# Side-chain swaps in a nanobody directed at a bacterial CoA-binding protein

The site on this bacterial CoA-binding protein poses a mixed chemical problem. A binder must cover nonpolar groups, including the target's Tyr21, Pro93, Val118 and Trp123, while accommodating the charges of its Lys24, Arg27 and Asp28.

Target sequence: MNPTEYGLIAVVGVSDNASKYGYKIFRDLLKAGYPVKGVNPKGGFVLGNRLYPSLDEIEKRPDLVITVIPPDATVAVIEQCNKLGIKTVWMQPGSESPAALKKAKLYGIKTVTACFMVQKGVW

Starting nanobody (116 residues): QVQLQESGGGLVQAGGSLRLSCVASGRITDSMIMVWFRQAPGKERKFVAAILRETPWYAESVKGRFTISRDNAKNTVHLQMNSLKPEDTAVYYCHSYDLDLGEKYWGKGTQVTVSS

Modelled complex:
Amino acid sequence: MNPTEYGLIAVVGVSDNASKYGYKIFRDLLKAGYPVKGVNPKGGFVLGNRLYPSLDEIEKRPDLVITVIPPDATVAVIEQCNKLGIKTVWMQPGSESPAALKKAKLYGIKTVTACFMVQKGVW
Amino acid sequence: QVQLQESGGGLVQAGGSLRLSCVASGRITDSMIMVWFRQAPGKERKFVAAILRETPWYAESVKGRFTISRDNAKNTVHLQMNSLKPEDTAVYYCHSYDLDLGEKYWGKGTQVTVSS
Repeated sequence: MNPTEYGLIAVVGVSDNASKYGYKIFRDLLKAGYPVKGVNPKGGFVLGNRLYPSLDEIEKRPDLVITVIPPDATVAVIEQCNKLGIKTVWMQPGSESPAALKKAKLYGIKTVTACFMVQKGVW
Repeated sequence: QVQLQESGGGLVQAGGSLRLSCVASGRITDSMIMVWFRQAPGKERKFVAAILRETPWYAESVKGRFTISRDNAKNTVHLQMNSLKPEDTAVYYCHSYDLDLGEKYWGKGTQVTVSS
């Protein structure tokens, strides 16, 4: 497994609550050595890493976005990815919506509706 | 420590069905992702289906044909495989990842062979 294979990963929906799926994804991407930044509108810190309030506040543009947020919030993330030129979004199970998928198709953003962690062998 | 054991593999004609089972030695909890992988001869192991709590997801090649399910009370996970094709021929592995403990578990696999 080459942890730089996907460039900079941004996880949208990282929480400081260790019981949450976004925390566990972020923790395990860090443990596996992936270059990863966490996004949460409230900011904060998780495992010694700053959480960014939005994707555009991450200085280096992410190459891949993973969403771990409610489906109704995912459309806004797709719109921000389009504005920033981010071309690939992985929607974790439960984060997808027909509206987000339709928008991504219109913008030419590649989407995968699957668990990144399982599909790439991290989990 | 969890041990996983698959069963239900065998020889079936194209278009047929098989139901795989995976029995865990320990309790299957809501913190565990239960996964099926498969490995064809000479190829890398590939994702088939997974389930976390009540939410399943599938590889594109099996959507609409395969169904994953879990019964935590019986410590089992199933893979119902319908409309089988020769390209589904592989050893099928049960896998789990414990999200709380960060631990992976693998079964020894069960052979599925689909004849044309």

Residues are numbered sequentially along each chain, without an antibody numbering scheme. All structures and outcomes here are computed by modelling, and none is measured. Each variant is compared with the parent sequence, the best design up to that point.

## 1. T55Y and G102E

The binder's Thr55, in CDR2, only grazes the target's Pro93, and Gly102 in CDR3 has no steady contact. With both swaps the modelled interface improves, and the variant becomes the parent sequence. Tyr55 lies against the target's Pro93 and Gly94. Glu102 forms salt bridges with the target's Arg27 and Lys31, though it also approaches the like-charged Asp28. Either swap could account for the gain.

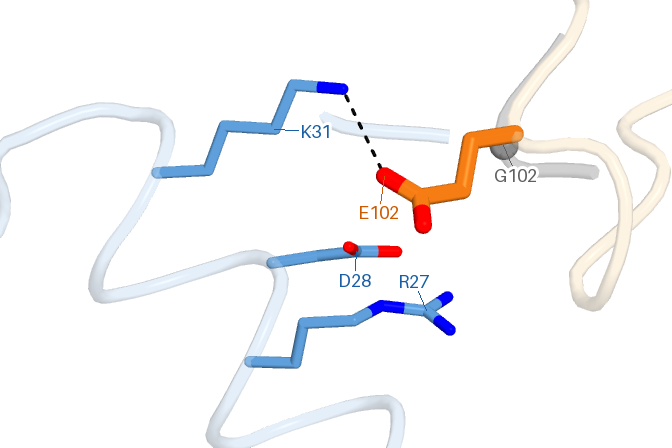
G102E near the target's Arg27, Asp28 and Lys31, with the old residue gray, the new one orange and target residues blue. In every panel, a dashed line is a polar contact in that particular model; the text counts only contacts that most of the models share.

## 2. D100E

The binder's Asp100, in CDR3, forms a salt bridge with the target's Lys24. The predicted effect of lengthening it is positive, and the swap is kept. Glu100 hardly reaches Lys24. The backbone hydrogen bond of the binder's Leu99 moves from the target's Arg27 to Lys24, and the binder's Tyr97 loses its bond to the target's Asp28. The loop may sit more favorably, but the contacts do not explain the gain.

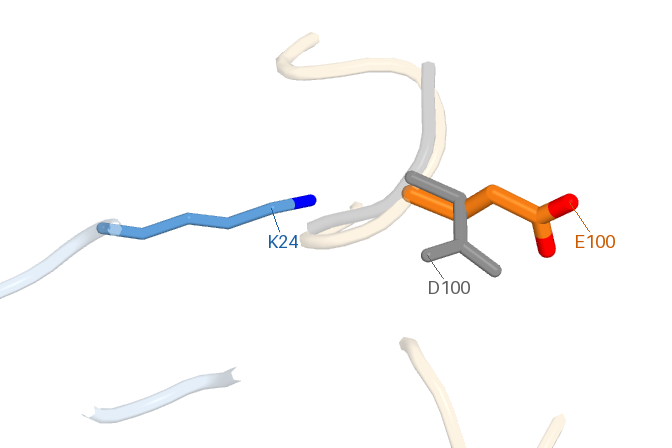
D100E beside the target's Lys24, with the old binder laid onto the new pose.

## 3. I33Q and Y55R

The binder's Ile33, in CDR1, rests against the target's Val118 and Trp123, while Tyr55 covers the target's Pro93 and Gly94. The modelled interface deteriorates sharply, leaving no reliable placement of the binder. Both swaps bring polar groups to largely nonpolar contacts, and either may be responsible.

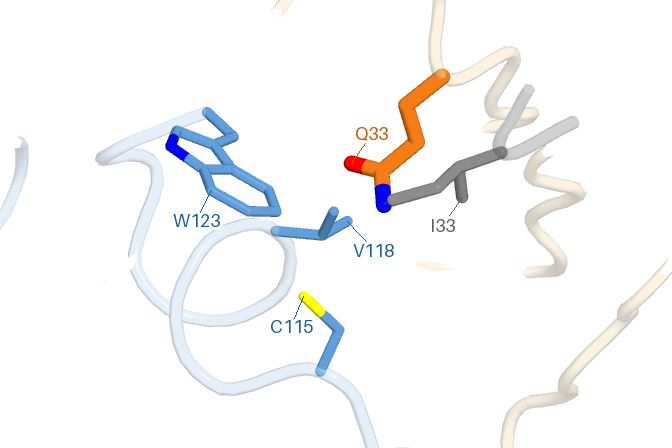
I33Q with the target's Cys115, Val118 and Trp123.

## 4. Y55T

This swap restores the binder's original threonine in place of the ring over the target's Pro93 and Gly94. It is expected to hurt badly. Thr55 only brushes Pro93, and the binder's Trp57 loses a hydrogen bond to the target's Gln119. Several polar contacts return in CDR3 without compensating. The broad tyrosine ring probably covers this loop as a small side chain cannot.

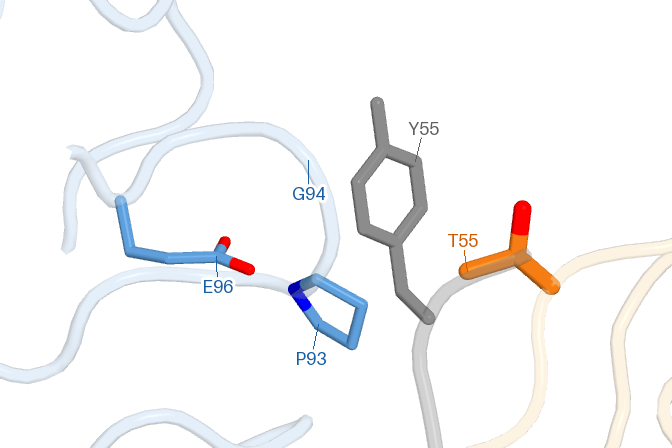
Y55T near the target's Pro93, Gly94 and Glu96.

## 5. Y97L

The binder's Tyr97, in CDR3, leans on the target's Trp123. The leucine variant outperforms the parent sequence in silico and replaces it. Leu97 keeps the Trp123 contact, and the binder's Glu102 no longer sits close to the target's Asp28. A smaller nonpolar side chain may let the loop settle with less repulsion.

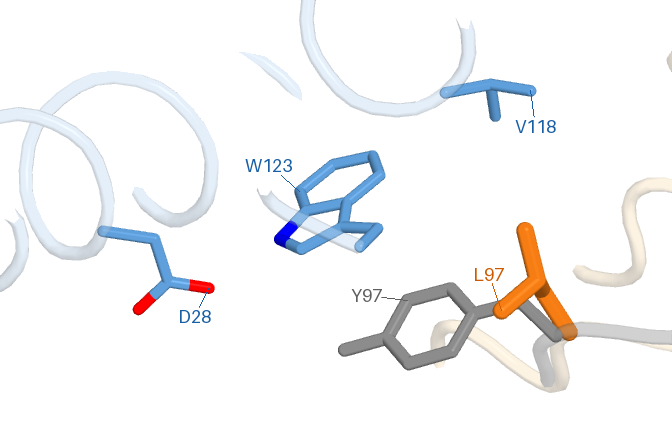
Y97L with the target's Asp28, Val118 and Trp123.

## 6. K104Y

The binder's Lys104, in CDR3, also lies against the target's Trp123. The swap is predicted to destabilize the complex. Tyr104 makes no lasting contact, suggesting that lysine's flexible hydrocarbon stem reaches the indole more easily than a rigid ring does.

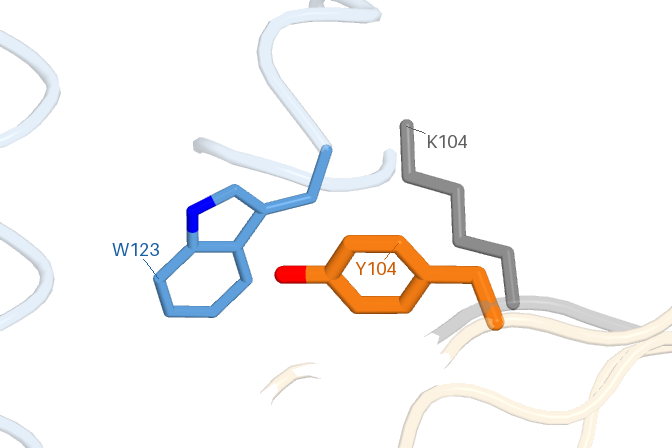
K104Y beside the target's Trp123.

## 7. I33N and L52E

The binder's Ile33 touches the target's Val118 and Trp123, and Leu52 in CDR2 touches the target's Tyr21 and Pro93. The predicted effect is strongly negative, and the model finds no dependable pose. Burying an amide or a carboxylate on these surfaces is probably costly, although the two effects cannot be separated.

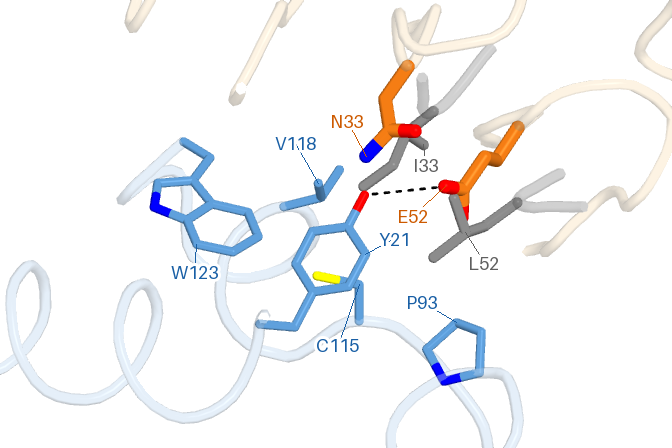
L52E and I33N with the target's Tyr21, Pro93, Cys115, Val118 and Trp123.

## 8. E102N

In the parent sequence, the binder's Glu102 now forms salt bridges with the target's Lys24 and Arg27. The asparagine variant underperforms in silico. Shorter and neutral, Asn102 has no steady partner, and the binder's Lys104 leaves the target's Trp123. The binder's Glu100 picks up Lys24, which apparently does not replace an acid bridging both basic residues.

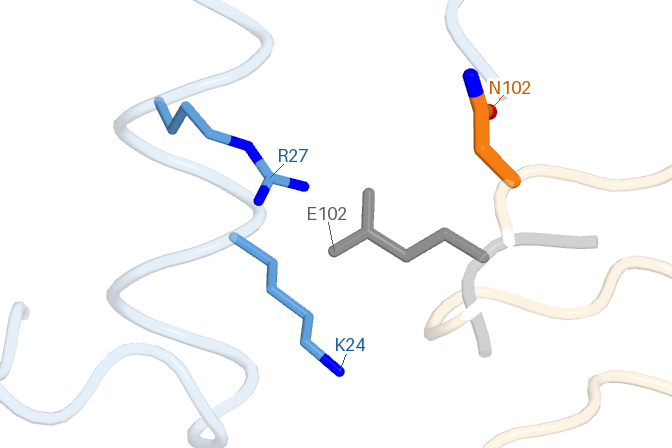
E102N near the target's Lys24 and Arg27.

## 9. Y55T

The binder's ring over the target's Pro93 and Gly94 is again swapped for threonine, now with Leu97 present. The modelled interface deteriorates greatly. Thr55 touches Pro93 but not Gly94, while the binder's Ile33 and Trp57 lose the target's Trp123 and Val118, respectively. Tyr55 may therefore help seat its neighbors as well.

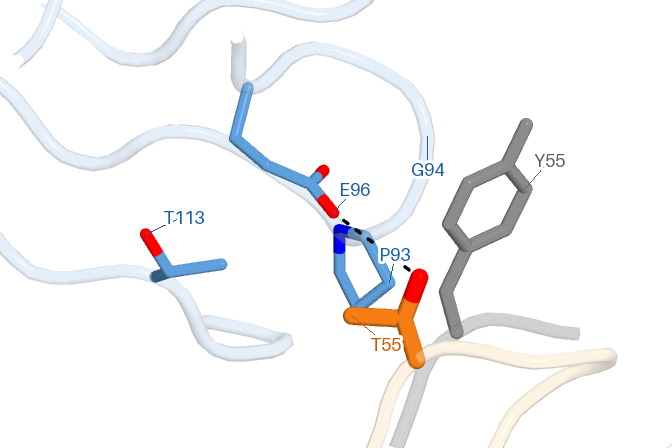
Y55T with the target's Pro93, Gly94, Glu96 and Thr113.

## 10. I33W and E102Y

These swaps put aromatic rings in place of the binder's Ile33, on the target's Val118 and Trp123, and Glu102, paired with the target's Lys24 and Arg27. They are predicted to destabilize the complex severely, and no credible pose emerges. Crowding at position 33, loss of charge at 102, or both could be the cause.

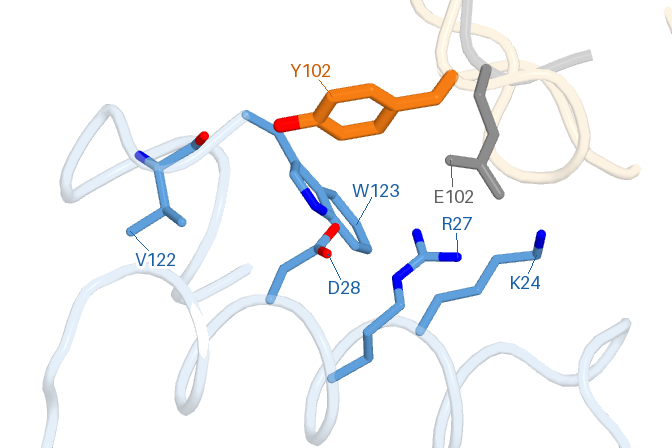
E102Y with the target's Lys24, Arg27, Asp28, Val122 and Trp123, the variant laid onto the earlier design's pose.

## 11. I33P

Here the binder's Ile33 changes alone, at its contact with the target's Val118 and Trp123. Proline is expected to hurt substantially. It only skims both residues, and the binder's Glu102 loses its bridge to the target's Lys24. Nonpolar character seems insufficient, since proline reaches less far and also constrains the backbone.

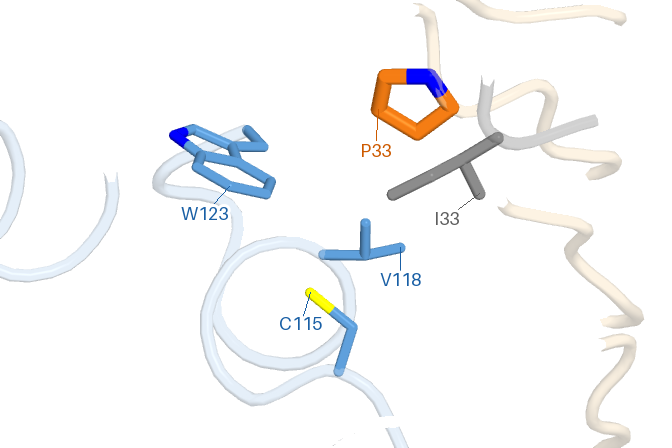
I33P near the target's Cys115, Val118 and Trp123.

## 12. E102I

A branched hydrocarbon replaces the binder's acid between the target's Lys24 and Arg27. The variant underperforms in silico by a wide margin. Ile102 makes only glancing contact with Arg27, and the binder's Glu100 again takes up Lys24. As with asparagine, the lost charge pairing is the likely cost, perhaps compounded by a nonpolar group in polar surroundings.

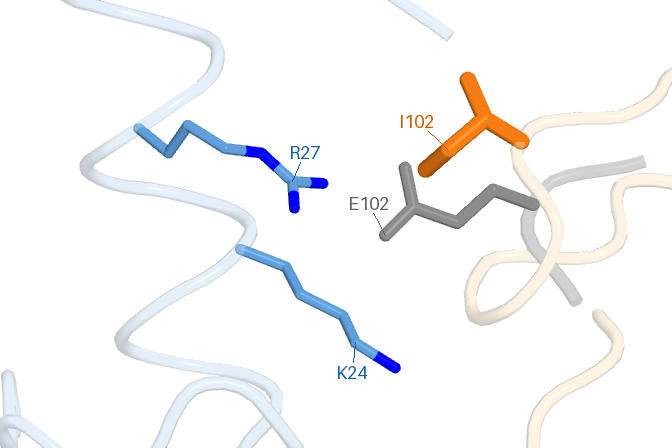
E102I beside the target's Lys24 and Arg27.

## 13. W57L

The binder's Trp57, in CDR2, spans the target's Pro93, Ala114, Cys115 and Val118 and hydrogen-bonds to its Gln119. The predicted effect of leucine is heavily negative, with no trustworthy binding geometry. Leucine cannot make that hydrogen bond and is probably too small to cover the patch.

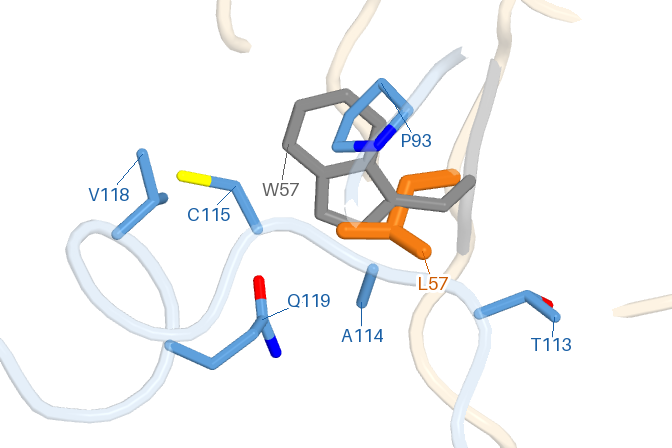
W57L with the target's Pro93, Thr113, Ala114, Cys115, Val118 and Gln119, the variant laid onto the earlier design's pose.

## 14. I33F and L97M

The binder's Ile33 and Leu97 both touch the target's Trp123, and Ile33 also meets its Val118. The modelled interface deteriorates markedly. Met97 retains Trp123, and Phe33 extends its contacts to the target's Tyr21 and Cys115. However, the binder's Phe47 loses the target's Val118, and its Leu52 loses Tyr21. The larger ring may displace these neighbors, though methionine could share the blame.

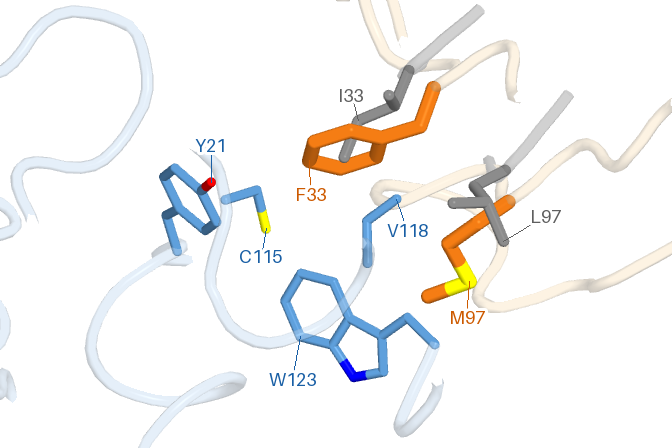
I33F and L97M with the target's Tyr21, Cys115, Val118 and Trp123.

## 15. L52G

This swap removes the binder side chain that lies against the target's Tyr21 and Pro93. It is predicted to destabilize the complex greatly, and the binder's position becomes uncertain. Glycine probably leaves a gap in the nonpolar contact and may loosen CDR2.

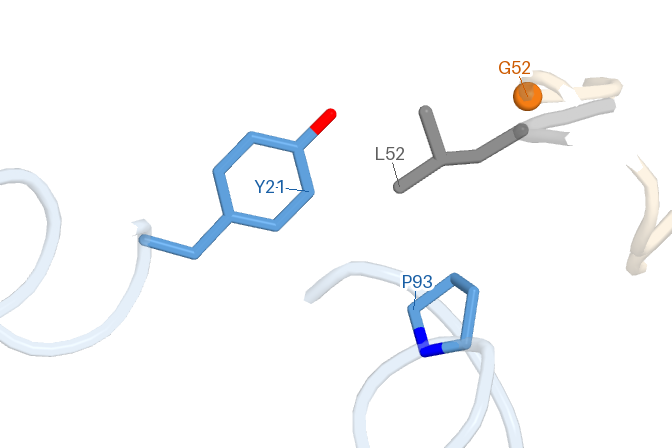
L52G near the target's Tyr21 and Pro93.

## 16. W57Y

Tyrosine replaces the binder's indole, which covers the target's Pro93, Ala114, Cys115 and Val118 and bonds to its Gln119. The variant falls far below the parent sequence in silico and cannot be placed with confidence. Taken with the leucine result, this suggests that the site needs tryptophan's breadth and donor geometry, beyond just a hydrophobic or aromatic group.

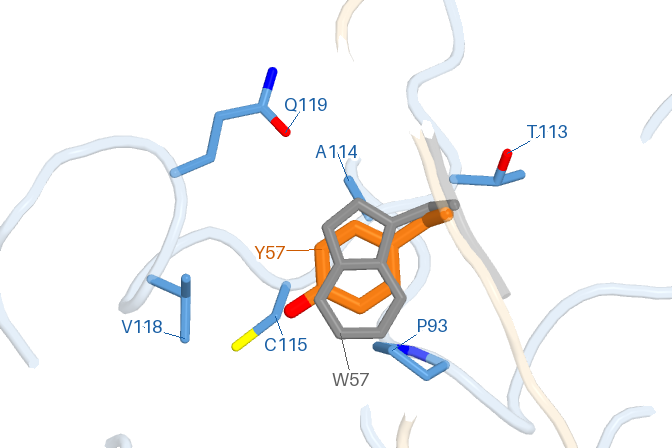
W57Y with the target's Pro93, Thr113, Ala114, Cys115, Val118 and Gln119.

## 17. E103P

The binder's Glu103, in CDR3, makes no persistent contact with the target. The swap is expected to hurt considerably. Pro103 makes none either, but the adjacent Lys104 loses the target's Trp123. The contacts explain little of so large a drop, and proline may be distorting the loop's backbone.

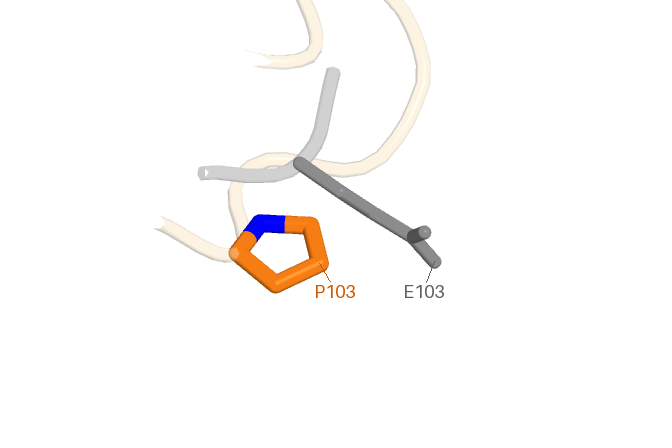
E103P, with no target residue close enough to be drawn.

## 18. I33M and Y55L

The binder's Ile33 meets the target's Val118 and Trp123, and Tyr55 meets the target's Pro93 and Gly94. Although both replacements are hydrophobic, the predicted effect is strongly negative. Met33 trades Trp123 for the target's Cys115, and Leu55 scarcely touches its loop. The binder's Trp57 also loses the target's Val118 and Gln119. Shape probably matters here, but neither swap is isolated.

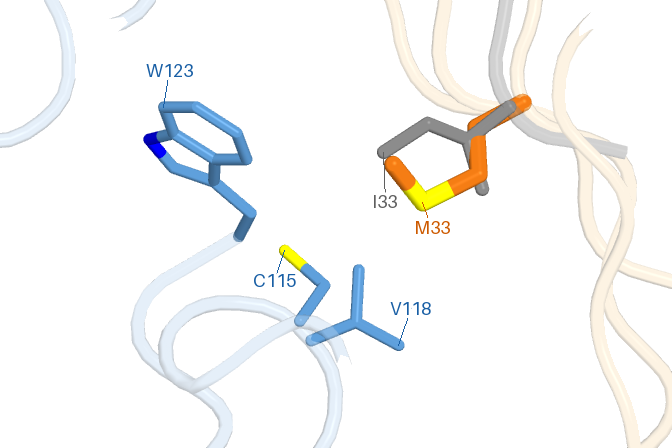
I33M with the target's Cys115, Val118 and Trp123.

## What the predictions favor

The best design is variant 5, carrying T55Y, Y97L, D100E and G102E. It far outperforms the starting nanobody in silico, and its interface is predicted with confidence.

Final sequence: QVQLQESGGGLVQAGGSLRLSCVASGRITDSMIMVWFRQAPGKERKFVAAILREYPWYAESVKGRFTISRDNAKNTVHLQMNSLKPEDTAVYYCHSLDLELEEKYWGKGTQVTVSS

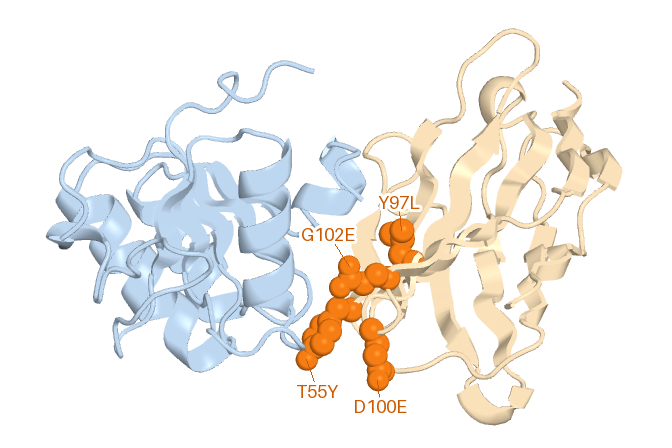
The whole final complex, with the target pale blue, the binder pale orange and the side chains that differ from the start as orange spheres.

The predictions favor closely fitted nonpolar side chains with an acid alongside. In the binder's CDR2, Trp57 covers the target's Pro93, Ala114, Cys115 and Val118 and bonds to its Gln119. Tyr55 supplies a ring over the target's Pro93 and Gly94, and Leu52 fills the space by the target's Tyr21 and Pro93. The binder's branched Ile33 fits the target's Val118 and Trp123, and its framework Phe47, never varied, also meets Val118.

In the binder's CDR3, Leu97, Leu99 and the flexible Lys104 gather around the target's Trp123, while Glu102 pairs with the target's Lys24 and Arg27. Glutamate is preferred to aspartate at binder position 100, for unclear reasons.

On the binder, the predictions argue against smaller side chains at 52, 55 or 57, a neutral residue at 102, tyrosine at 104 and proline at 33 or 103. Polar or bulkier residues at 33 also look unfavorable, though they appear only in paired swaps.